Changing a nanobody against a CAP domain-containing protein

The target is a CAP domain-containing protein from Strongyloididae.

Target sequence: MKKYFLIFFIFFFQVLSQDNNITLCNDHFMTSYLRDYVVWYHNQKRLSLSTKNTCLPIAKKLNELTYDCNLENTAVNASMSCKLELYDDDEIGENLYMGNNALDYIYNVNDALERWWTQHINLESIYFNHTHNILNFGQMAWADSLRVGCAVKTCNTKTLFICHYQPRGNIVGEPIYNIETQCSNGTNCKSFNGNFCNNITGYC

Starting nanobody, numbered sequentially along the chain rather than by an antibody scheme: QVQLVESGGGLVQAGGSLRLSCAASGSTLSDFNTGWYRQAPGKQRELVAAIFIDGFIIYADSVKGRFTLSRDNAKNTVYLQMNSLKPEDTAVYYCNVFSEESYWGQGTQVTVSS

Folding the sequences together gives this model.
Amino acid sequence: MKKYFLIFFIFFFQVLSQDNNITLCNDHFMTSYLRDYVVWYHNQKRLSLSTKNTCLPIAKKLNELTYDCNLENTAVNASMSCKLELYDDDEIGENLYMGNNALDYIYNVNDALERWWTQHINLESIYFNHTHNILNFGQMAWADSLRVGCAVKTCNTKTLFICHYQPRGNIVGEPIYNIETQCSNGTNCKSFNGNFCNNITGYC
Amino acid sequence: QVQLVESGGGLVQAGGSLRLSCAASGSTLSDFNTGWYRQAPGKQRELVAAIFIDGFIIYADSVKGRFTLSRDNAKNTVYLQMNSLKPEDTAVYYCNVFSEESYWGQGTQVTVSS
């Protein structure tokens, strides 16, 4: 009885210690509303791939991303150089952005997310390849990614925004996401050029 | 091109409520990401709440749970309902669209007395 009580007490204390040891997001510039927007934007766009409202091949359900404060910390570390430089860790996916300063970082974050996602207009194959200029979209839409964390920083006249992802995406020759069906013929691709879905290719 | 007019400010006791209005003309407000900003004396202008084109709404931590932002597309107007007002909410409140450069109007004064 005392032996089982001690084992139960140790296990219960370990659970409480894990809760108390959860890494909190504490970067002052990446505010709670920026984190909420980043997660919502990714998940709203990832969900849209599984509907008939896109000009892309219809996806099987993608994982929802969760915000991860350890990835925020790696993004903060990557931002310290104030340069568009690749982070030195092959297991972390990364999206980079540099834009003009604005009154509030929400402008830069929104601009970054929109520019990254809009790369989908260059999609020619669901299998990732560096030559298709889809690096940012590929990571955002990577079906097997689970977590995202970001950093934003003013660098003189420019604002740097970095997002880190795990599991990383953009593995050459692997699919960005698994296709359920091709896009519907005649779907209006109202993104940037007003094209219609080509049901032969499955792309705009 | 978008012309925005703020209204609804005033003097209120702590714990009271106000509703600010941001009326747009010359363009459809739902085509823009729109934010409420405030500036207290001696402080930098800060974002209070924003509504995005796709309808997502954000709040600064200092106002979350007390302020509610809404958009009425028929009236081409964004509203900021401010409840449980505190003296630290005293500021000039501005409505503006997201841009790299911003031109600010006069705003509307909110004063919360203790």
């Amino acid at each position: 009885m005392k032996k089982y009580f001690l084992i139960f007490f140790i296990f219960f204390f370990q659970v409480l210690s894990q809760d108390n040891n959860i890494t909190l997001c504490n970067d002052h510039f990446m505010t709670s509303y920026l984190r909420d927007y980043v997660v919502w934007y990714h998940n709203q766009k990832r969900l849209s791939l599984s509907t008939k409202n896109t000009c892309l091949p219809i996806a099987k359900k993608l994982n929802e991303l969760t915000y991860d404060c350890n990835l925020e910390n790696t993004a903060v570390n990557a931002s310290m150089s104030c340069k568009l430089e690749l982070y030195d860790d092959d297991e972390i996916g990364e999206n980079l952005y540099m834009g003009n300063n604005a009154l509030d970082y929400i402008y830069n974050v929104n601009d970054a997310l929109e520019r990254w996602w809009t790369q989908h207009i260059n999609l020619e194959s669901i299998y990732f390849n560096h030559t298709h200029n889809i690096l940012n979209f590929g990571q955002m839409a990577w079906a097997d990614s689970l977590r995202v964390g970001c950093a934003v920083k003013t660098c003189n006249t420019k604002t740097l925004f970095i997002c880190h992802y795990q599991p990383r995406g953009n593995i050459v020759g692997e699919p960005i996401y698994n296709i359920e069906t091709q896009c519907s013929n005649g779907t209006n691709c109202k993104s940037f050029n007003g094209n219609f879905c080509n049901n032969i290719t499955g792309y705009c | 091109q978008v012309q925005l007019v703020e209204s609804g400010g005033g003097l209120v006791q702590a714990g009271g409520s106000l509703r600010l209005s941001c009326a747009a003309s010359g363009s459809t407000l739902s085509d823009f990401n729109t934010g409420w900003y405030r500036q207290a004396p001696g402080k930098q202008r800060e974002l209070v709440a924003a509504i995005f084109i796709d309808g997502f709404i954000i709040y600064a931590d200092s106002v979350k749970g007390r302020f509610t932002l809404s958009r009425d597309n028929a009236k081409n107007t964004v509203y900021l309902q401010m409840n449980s007002l505190k003296p630290e909410d005293t500021a000039v409140y501005y409505c503006n669209v997201f841009s790299e450069e911003s031109y600010w109007g006069q705003g509307t004064q909110v004063t919360v007395s203790s």

All structures and binding outcomes here are computed predictions, and none comes from an assay.

The first trial changes the nanobody's S99, in CDR3, with S99D. The variant is a poorer predicted binder than the starting design. The serine only grazes the target's A102 and Y107, while the aspartate finds no lasting contact, and the neighbouring binder residue E100 loses its packing against Y107. An added negative charge beside a glutamate may unsettle the loop. The starting design remains the incumbent, the best so far, on which the next change is made.

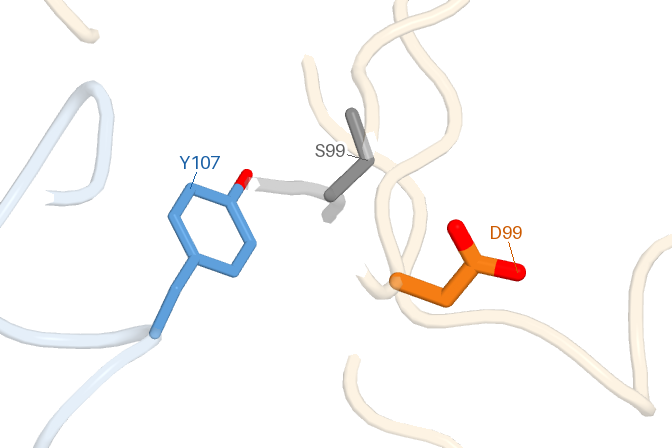
S99D near the target's Y107, with the old side chain in gray, the new one in orange and target residues in blue. Only one of the repeated predictions is pictured each time, with dashes for its possible hydrogen bonds; only those that persist from model to model count as bonds in the text.

Trial 2 makes D54I in CDR2, giving a poorer predicted binder. The aspartate rests against the target's W40, and isoleucine extends that contact to the target's Y37 and Y41. Elsewhere, the binder's own Y37 reaches the target's D104 and, along with binder N96, gains a hydrogen bond to target Y107. However, CDR3 loses the contacts of F98 with target I106 and of E100 with Y107. Those losses may outweigh the gains, so extra hydrophobic contact at one site need not improve the whole interface. The change is dropped.

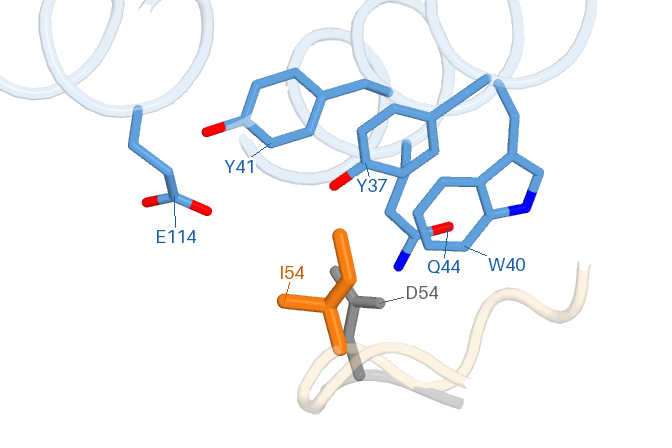
D54I with the target's Y37, W40, Y41, Q44 and E114.

Trial 3 combines F52M and F56K, both in CDR2, and the result is a far poorer predicted binder. In the incumbent, F52 lies against the target's Y37, I106 and N110, and F56 against its D36, Y37 and W40. The variant cannot be placed reliably on the target, so it offers no new contacts to read. Two aromatic rings have gone at once, and this trial alone cannot say which matters. The pair is discarded.

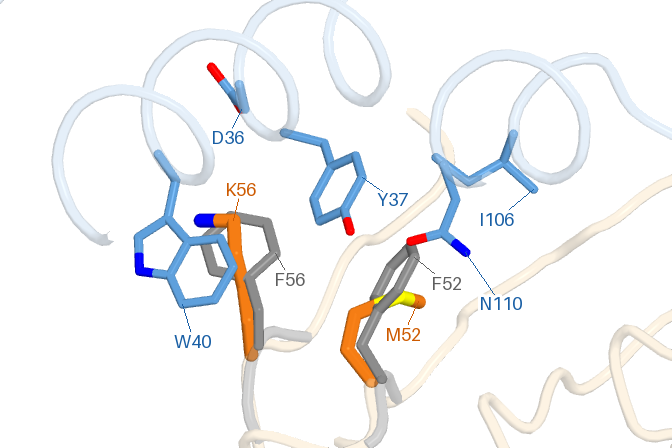
F52M and F56K laid onto the earlier design's pose, with the target's D36, Y37, W40, I106 and N110.

Trial 4 makes F52M alone and yields a better predicted binder. Methionine keeps the contacts with the target's Y37 and N110, though not here with I106. The binder's D54 gains a hydrogen bond to target Q44, while its E100 loses contact with target Y107. A flexible hydrophobic chain may fit this space more comfortably than a rigid ring. The result also points to F56K as the likely trouble in the previous pair. The M52 design becomes the incumbent.

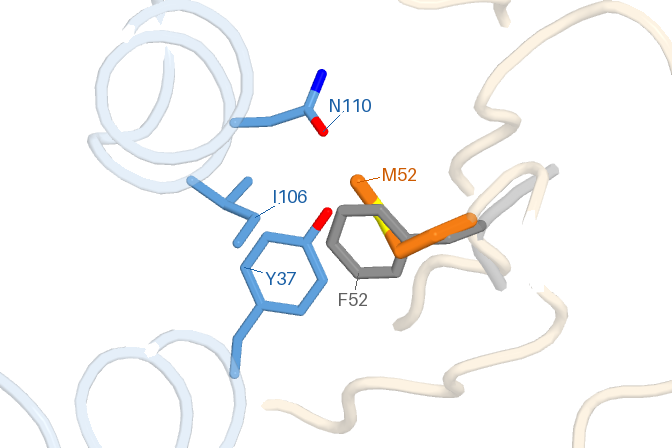
F52M with the target's Y37, I106 and N110.

Trial 5 pairs F56L in CDR2 with F98L in CDR3. This is a far poorer predicted binder, with no dependable placement on the target. In the incumbent, F56 meets the target's D36, Y37 and W40, and F98 meets its I106 and Y107. Leucine is still hydrophobic but lacks a ring's broad, flat face, which may matter against aromatic partners. The blame cannot be divided between the two changes, and neither is kept.

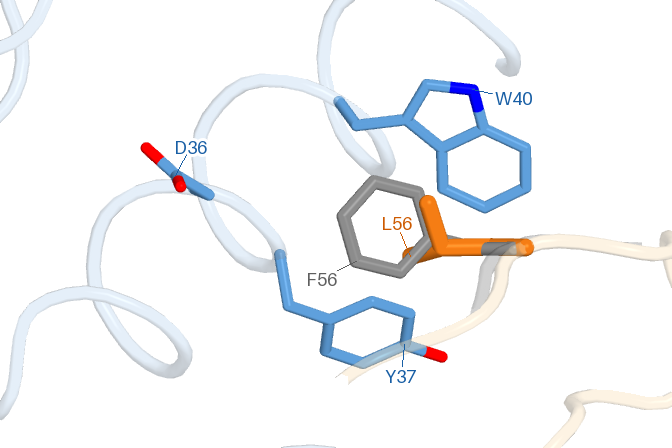
F56L laid onto the earlier design's pose, with the target's D36, Y37 and W40.

With I58V in CDR2, trial 6 produces a poorer predicted binder. Valine touches the same target residues as isoleucine, Y33 and I106, but the nanobody shifts. Its N33 now meets the target's Y107, its Y37 hydrogen bonds to that same tyrosine, and its D54 trades a hydrogen bond with target Q44 for one with target Y37. Valine is one carbon smaller and perhaps fills the space less well, prompting a rearrangement that the new bonds do not repay. I58 stays.

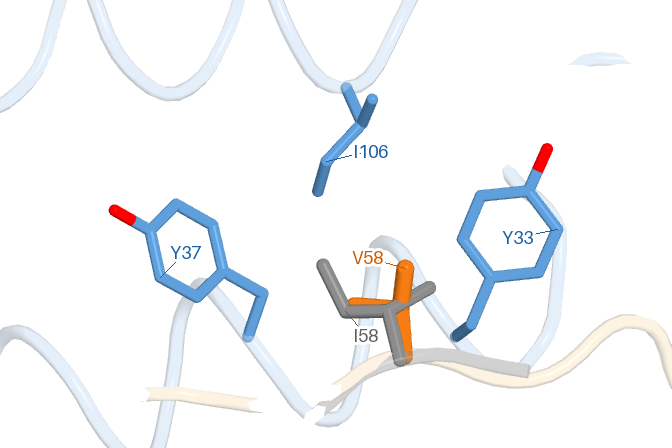
I58V with the target's Y33, Y37 and I106.

Trial 7 makes M52F and I58G together, and the variant is a far poorer predicted binder. It has no trustworthy bound arrangement to compare with the incumbent, where M52 touches the target's Y37 and N110 and I58 touches its Y33 and I106. Since the starting design sits on the target with F52, suspicion falls mainly on the glycine, which removes a hydrophobic side chain and loosens the backbone. That change is not tested alone here. The incumbent stands.

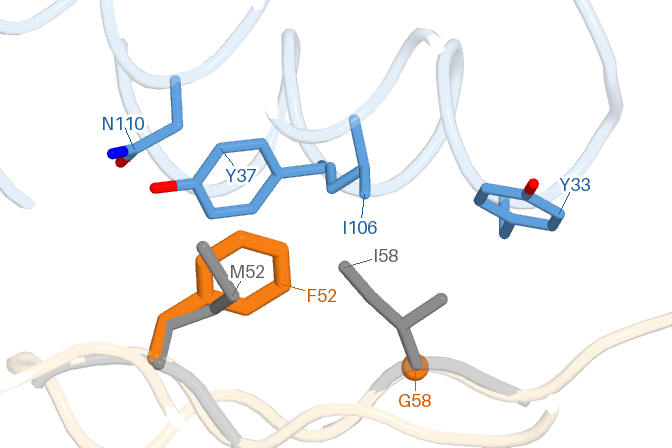
M52F and I58G laid onto the earlier design's pose, with the target's Y33, Y37, I106 and N110.

Trial 8 introduces F98W in CDR3, which makes a better predicted binder. Tryptophan keeps both of the phenylalanine's target partners, I106 and Y107, and the binder's framework Y37 gains a hydrogen bond to Y107. The larger ring system probably covers this hydrophobic patch more fully, and it may help position the tyrosines for their bond. The new incumbent carries M52 and W98.

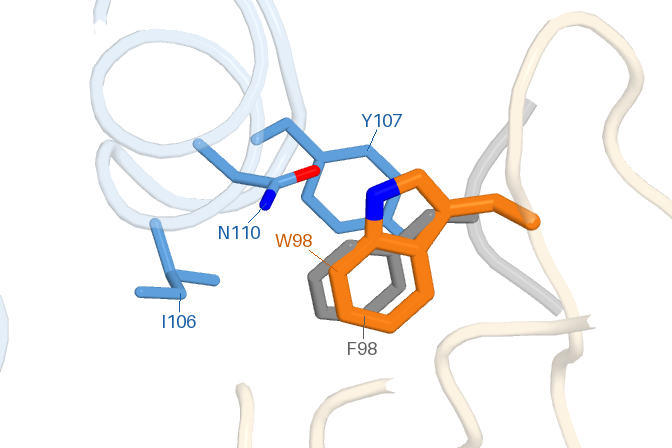
F98W with the target's I106, Y107 and N110.

In trial 9, D54P and F56D together give a far poorer predicted binder. Proline removes a negative charge near the target's E114 and touches its Y37 and W40. The aspartate at 56, however, gives up the ring's contacts, meets target Y33 instead, and brings a like charge close to target D36. The nanobody moves, forming new hydrogen bonds from its N33 to target Y37 and from its own Y37 to target D104. It loses the hydrogen bond to target Y107, along with the contacts of binder L47 with target Y33 and binder M52 with target N110. Repulsion and lost aromatic packing are plausible causes, although proline may also distort the loop. Both changes are dropped.

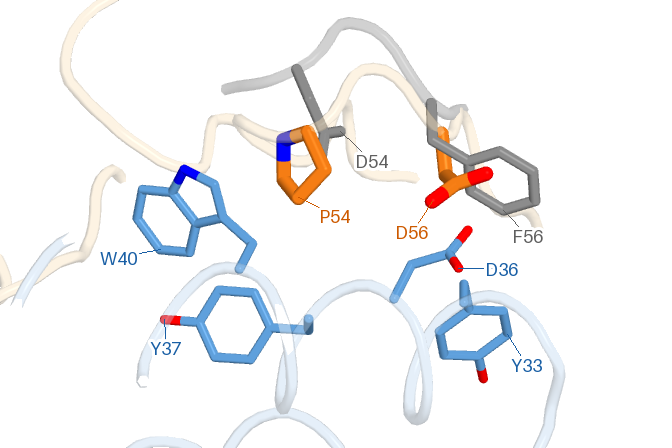
D54P and F56D, with the old binder laid onto the new pose beside the target's Y33, D36, Y37 and W40.

Trial 10 tests I58N. The outcome is a far poorer predicted binder, whose position on the target is uncertain. Asparagine is close to isoleucine in size, but it offers a polar amide where the incumbent presents hydrocarbon to the target's Y33 and I106. Read with the valine and glycine variants, this suggests that the site needs both bulk and hydrophobic character. The incumbent is unchanged.

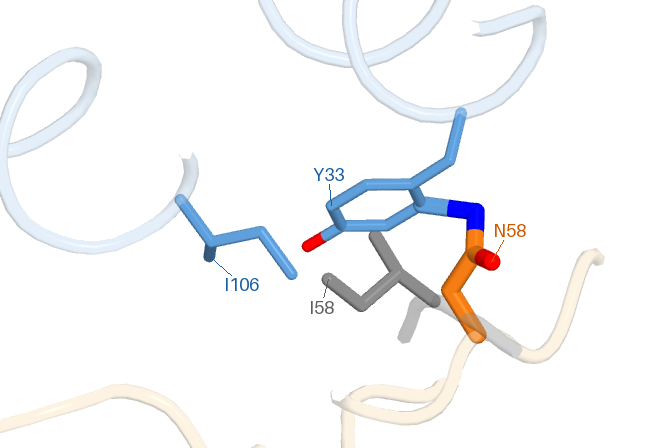
I58N with the target's Y33 and I106.

F56S, in trial 11, is a far poorer predicted binder. No convincing complex emerges once a small polar side chain replaces the ring that lies against the target's D36, Y37 and W40. Because this change comes alone, it shows directly how much the prediction depends on F56, probably for the surface it buries against the two aromatic residues. F56 is retained.

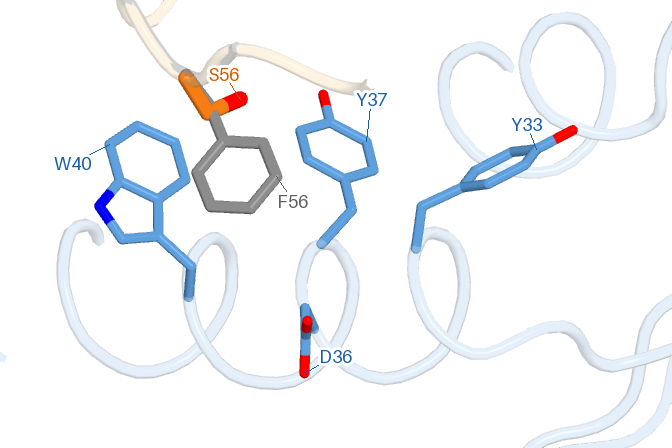
F56S laid onto the earlier design's pose, with the target's Y33, D36, Y37 and W40.

Trial 12 joins F56V to N96D in CDR3, making a far poorer predicted binder. Again the nanobody finds no reliable seat. Valine is unlikely to span the target's D36, Y37 and W40 as phenylalanine does, and aspartate puts a charge where the neutral N96 hydrogen bonds to target Y107. Either could be costly, so the trial gives no separate verdict on position 96. Neither change goes forward.

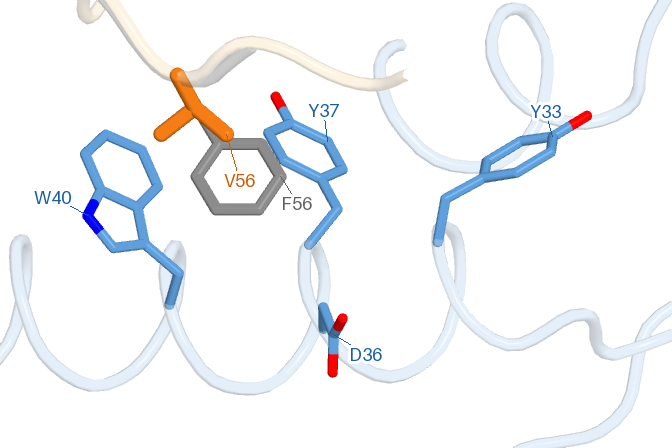
F56V laid onto the earlier design's pose, with the target's Y33, D36, Y37 and W40.

Trial 13 makes D54S, and the variant is about as good a predicted binder as the incumbent. Serine keeps the contact with the target's W40 and removes the like charge near its E114, while the binder's N33 loses a hydrogen bond to target N110. These effects may cancel, or both may be minor. The aspartate appears dispensable, but with no gain the incumbent keeps it.

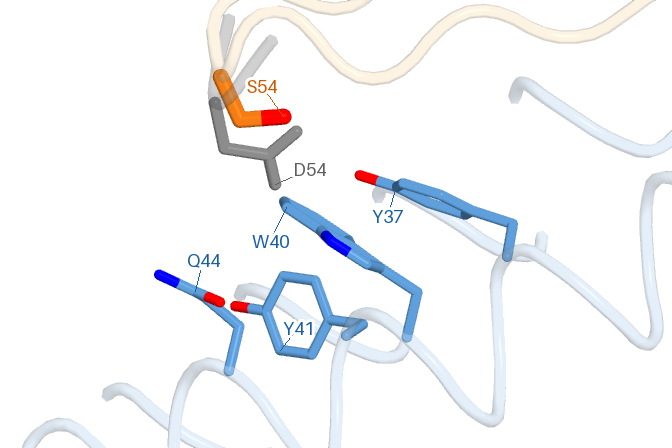
D54S with the target's Y37, W40, Y41 and Q44.

Trial 14 brings M52Y, a far poorer predicted binder. In the current incumbent, methionine fits against the target's Y37, I106 and N110, whereas the tyrosine variant cannot be positioned with any certainty. Phenylalanine is accommodated here in the starting design, so a ring alone is an unlikely explanation. The added hydroxyl may crowd the site or be buried without a partner. M52 stays.

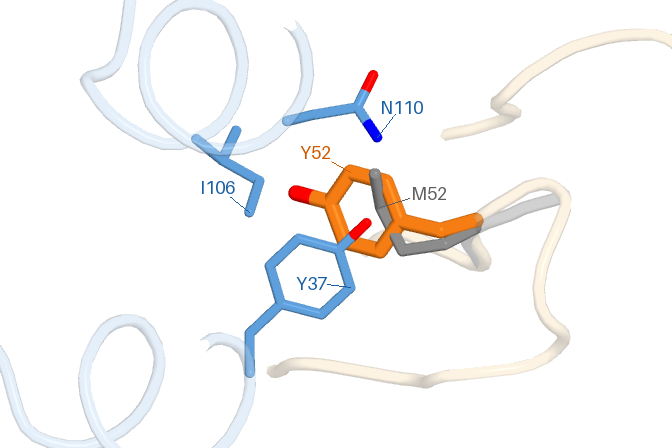
M52Y laid onto the earlier design's pose, with the target's Y37, I106 and N110.

Trial 15 combines D54G and I58L, and the result is a better predicted binder. Glycine only brushes the target's W40 and removes the negative charge near its E114. Leucine keeps the contacts with the target's Y33 and I106, offering the same hydrophobic bulk as isoleucine in a different shape. The binder's N33 loses its hydrogen bond to target N110. Charge relief, a freer loop or a closer fit at 58 could each contribute, but neither change is tested alone, so the credit belongs to the pair. Both are kept.

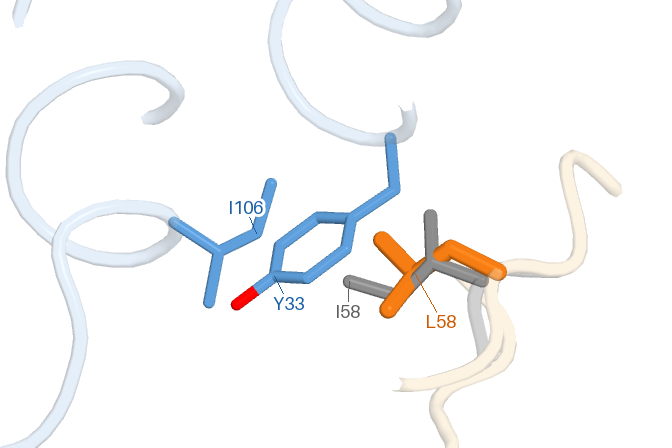
I58L with the target's Y33 and I106.

This incumbent is the best design of the run. It carries F52M, D54G, I58L and F98W, has a confidently modelled interface, and is a far better predicted binder than the starting nanobody.

Final sequence: QVQLVESGGGLVQAGGSLRLSCAASGSTLSDFNTGWYRQAPGKQRELVAAIMIGGFILYADSVKGRFTLSRDNAKNTVYLQMNSLKPEDTAVYYCNVWSEESYWGQGTQVTVSS

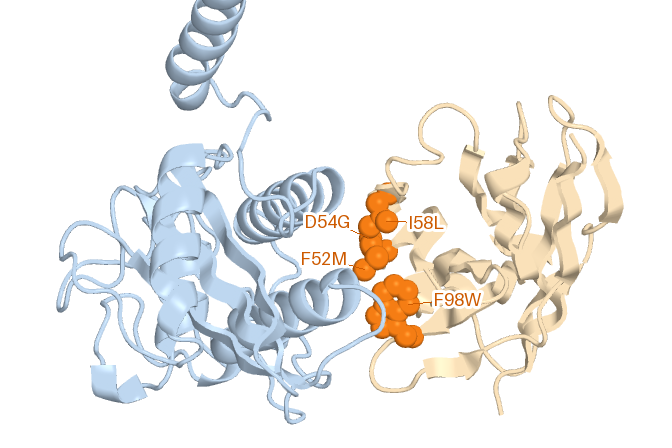
The whole final complex, with the target in pale blue, the binder in pale orange and the side chains that differ from the start as orange spheres.

On this target, the predictions favor well-fitted hydrophobic side chains over a largely aromatic surface. They favor phenylalanine at binder position 56, against the target's helical D36, Y37 and W40. Every variant lacking it is a far poorer predicted binder, although only serine is tested alone. Position 52 does best with methionine against target Y37, I106 and N110, and position 58 suits leucine or isoleucine against target Y33 and I106. At 98, tryptophan is preferred to phenylalanine over target I106 and Y107. Position 54 seems to need little side chain, accepting serine, or glycine alongside L58.

Around this core, the binder's Y37 and N96 hydrogen bond to the target's Y107, its framework Y37 and W104 cover the target's loop residue L103, and its L47 meets target Y33 and D104. These supporting contacts appear in the final model, but none is probed by a single change. The predictions argue against giving up the ring at 56, shrinking 58 or making it polar, and placing tyrosine at 52, isoleucine at 54 or aspartate at 99.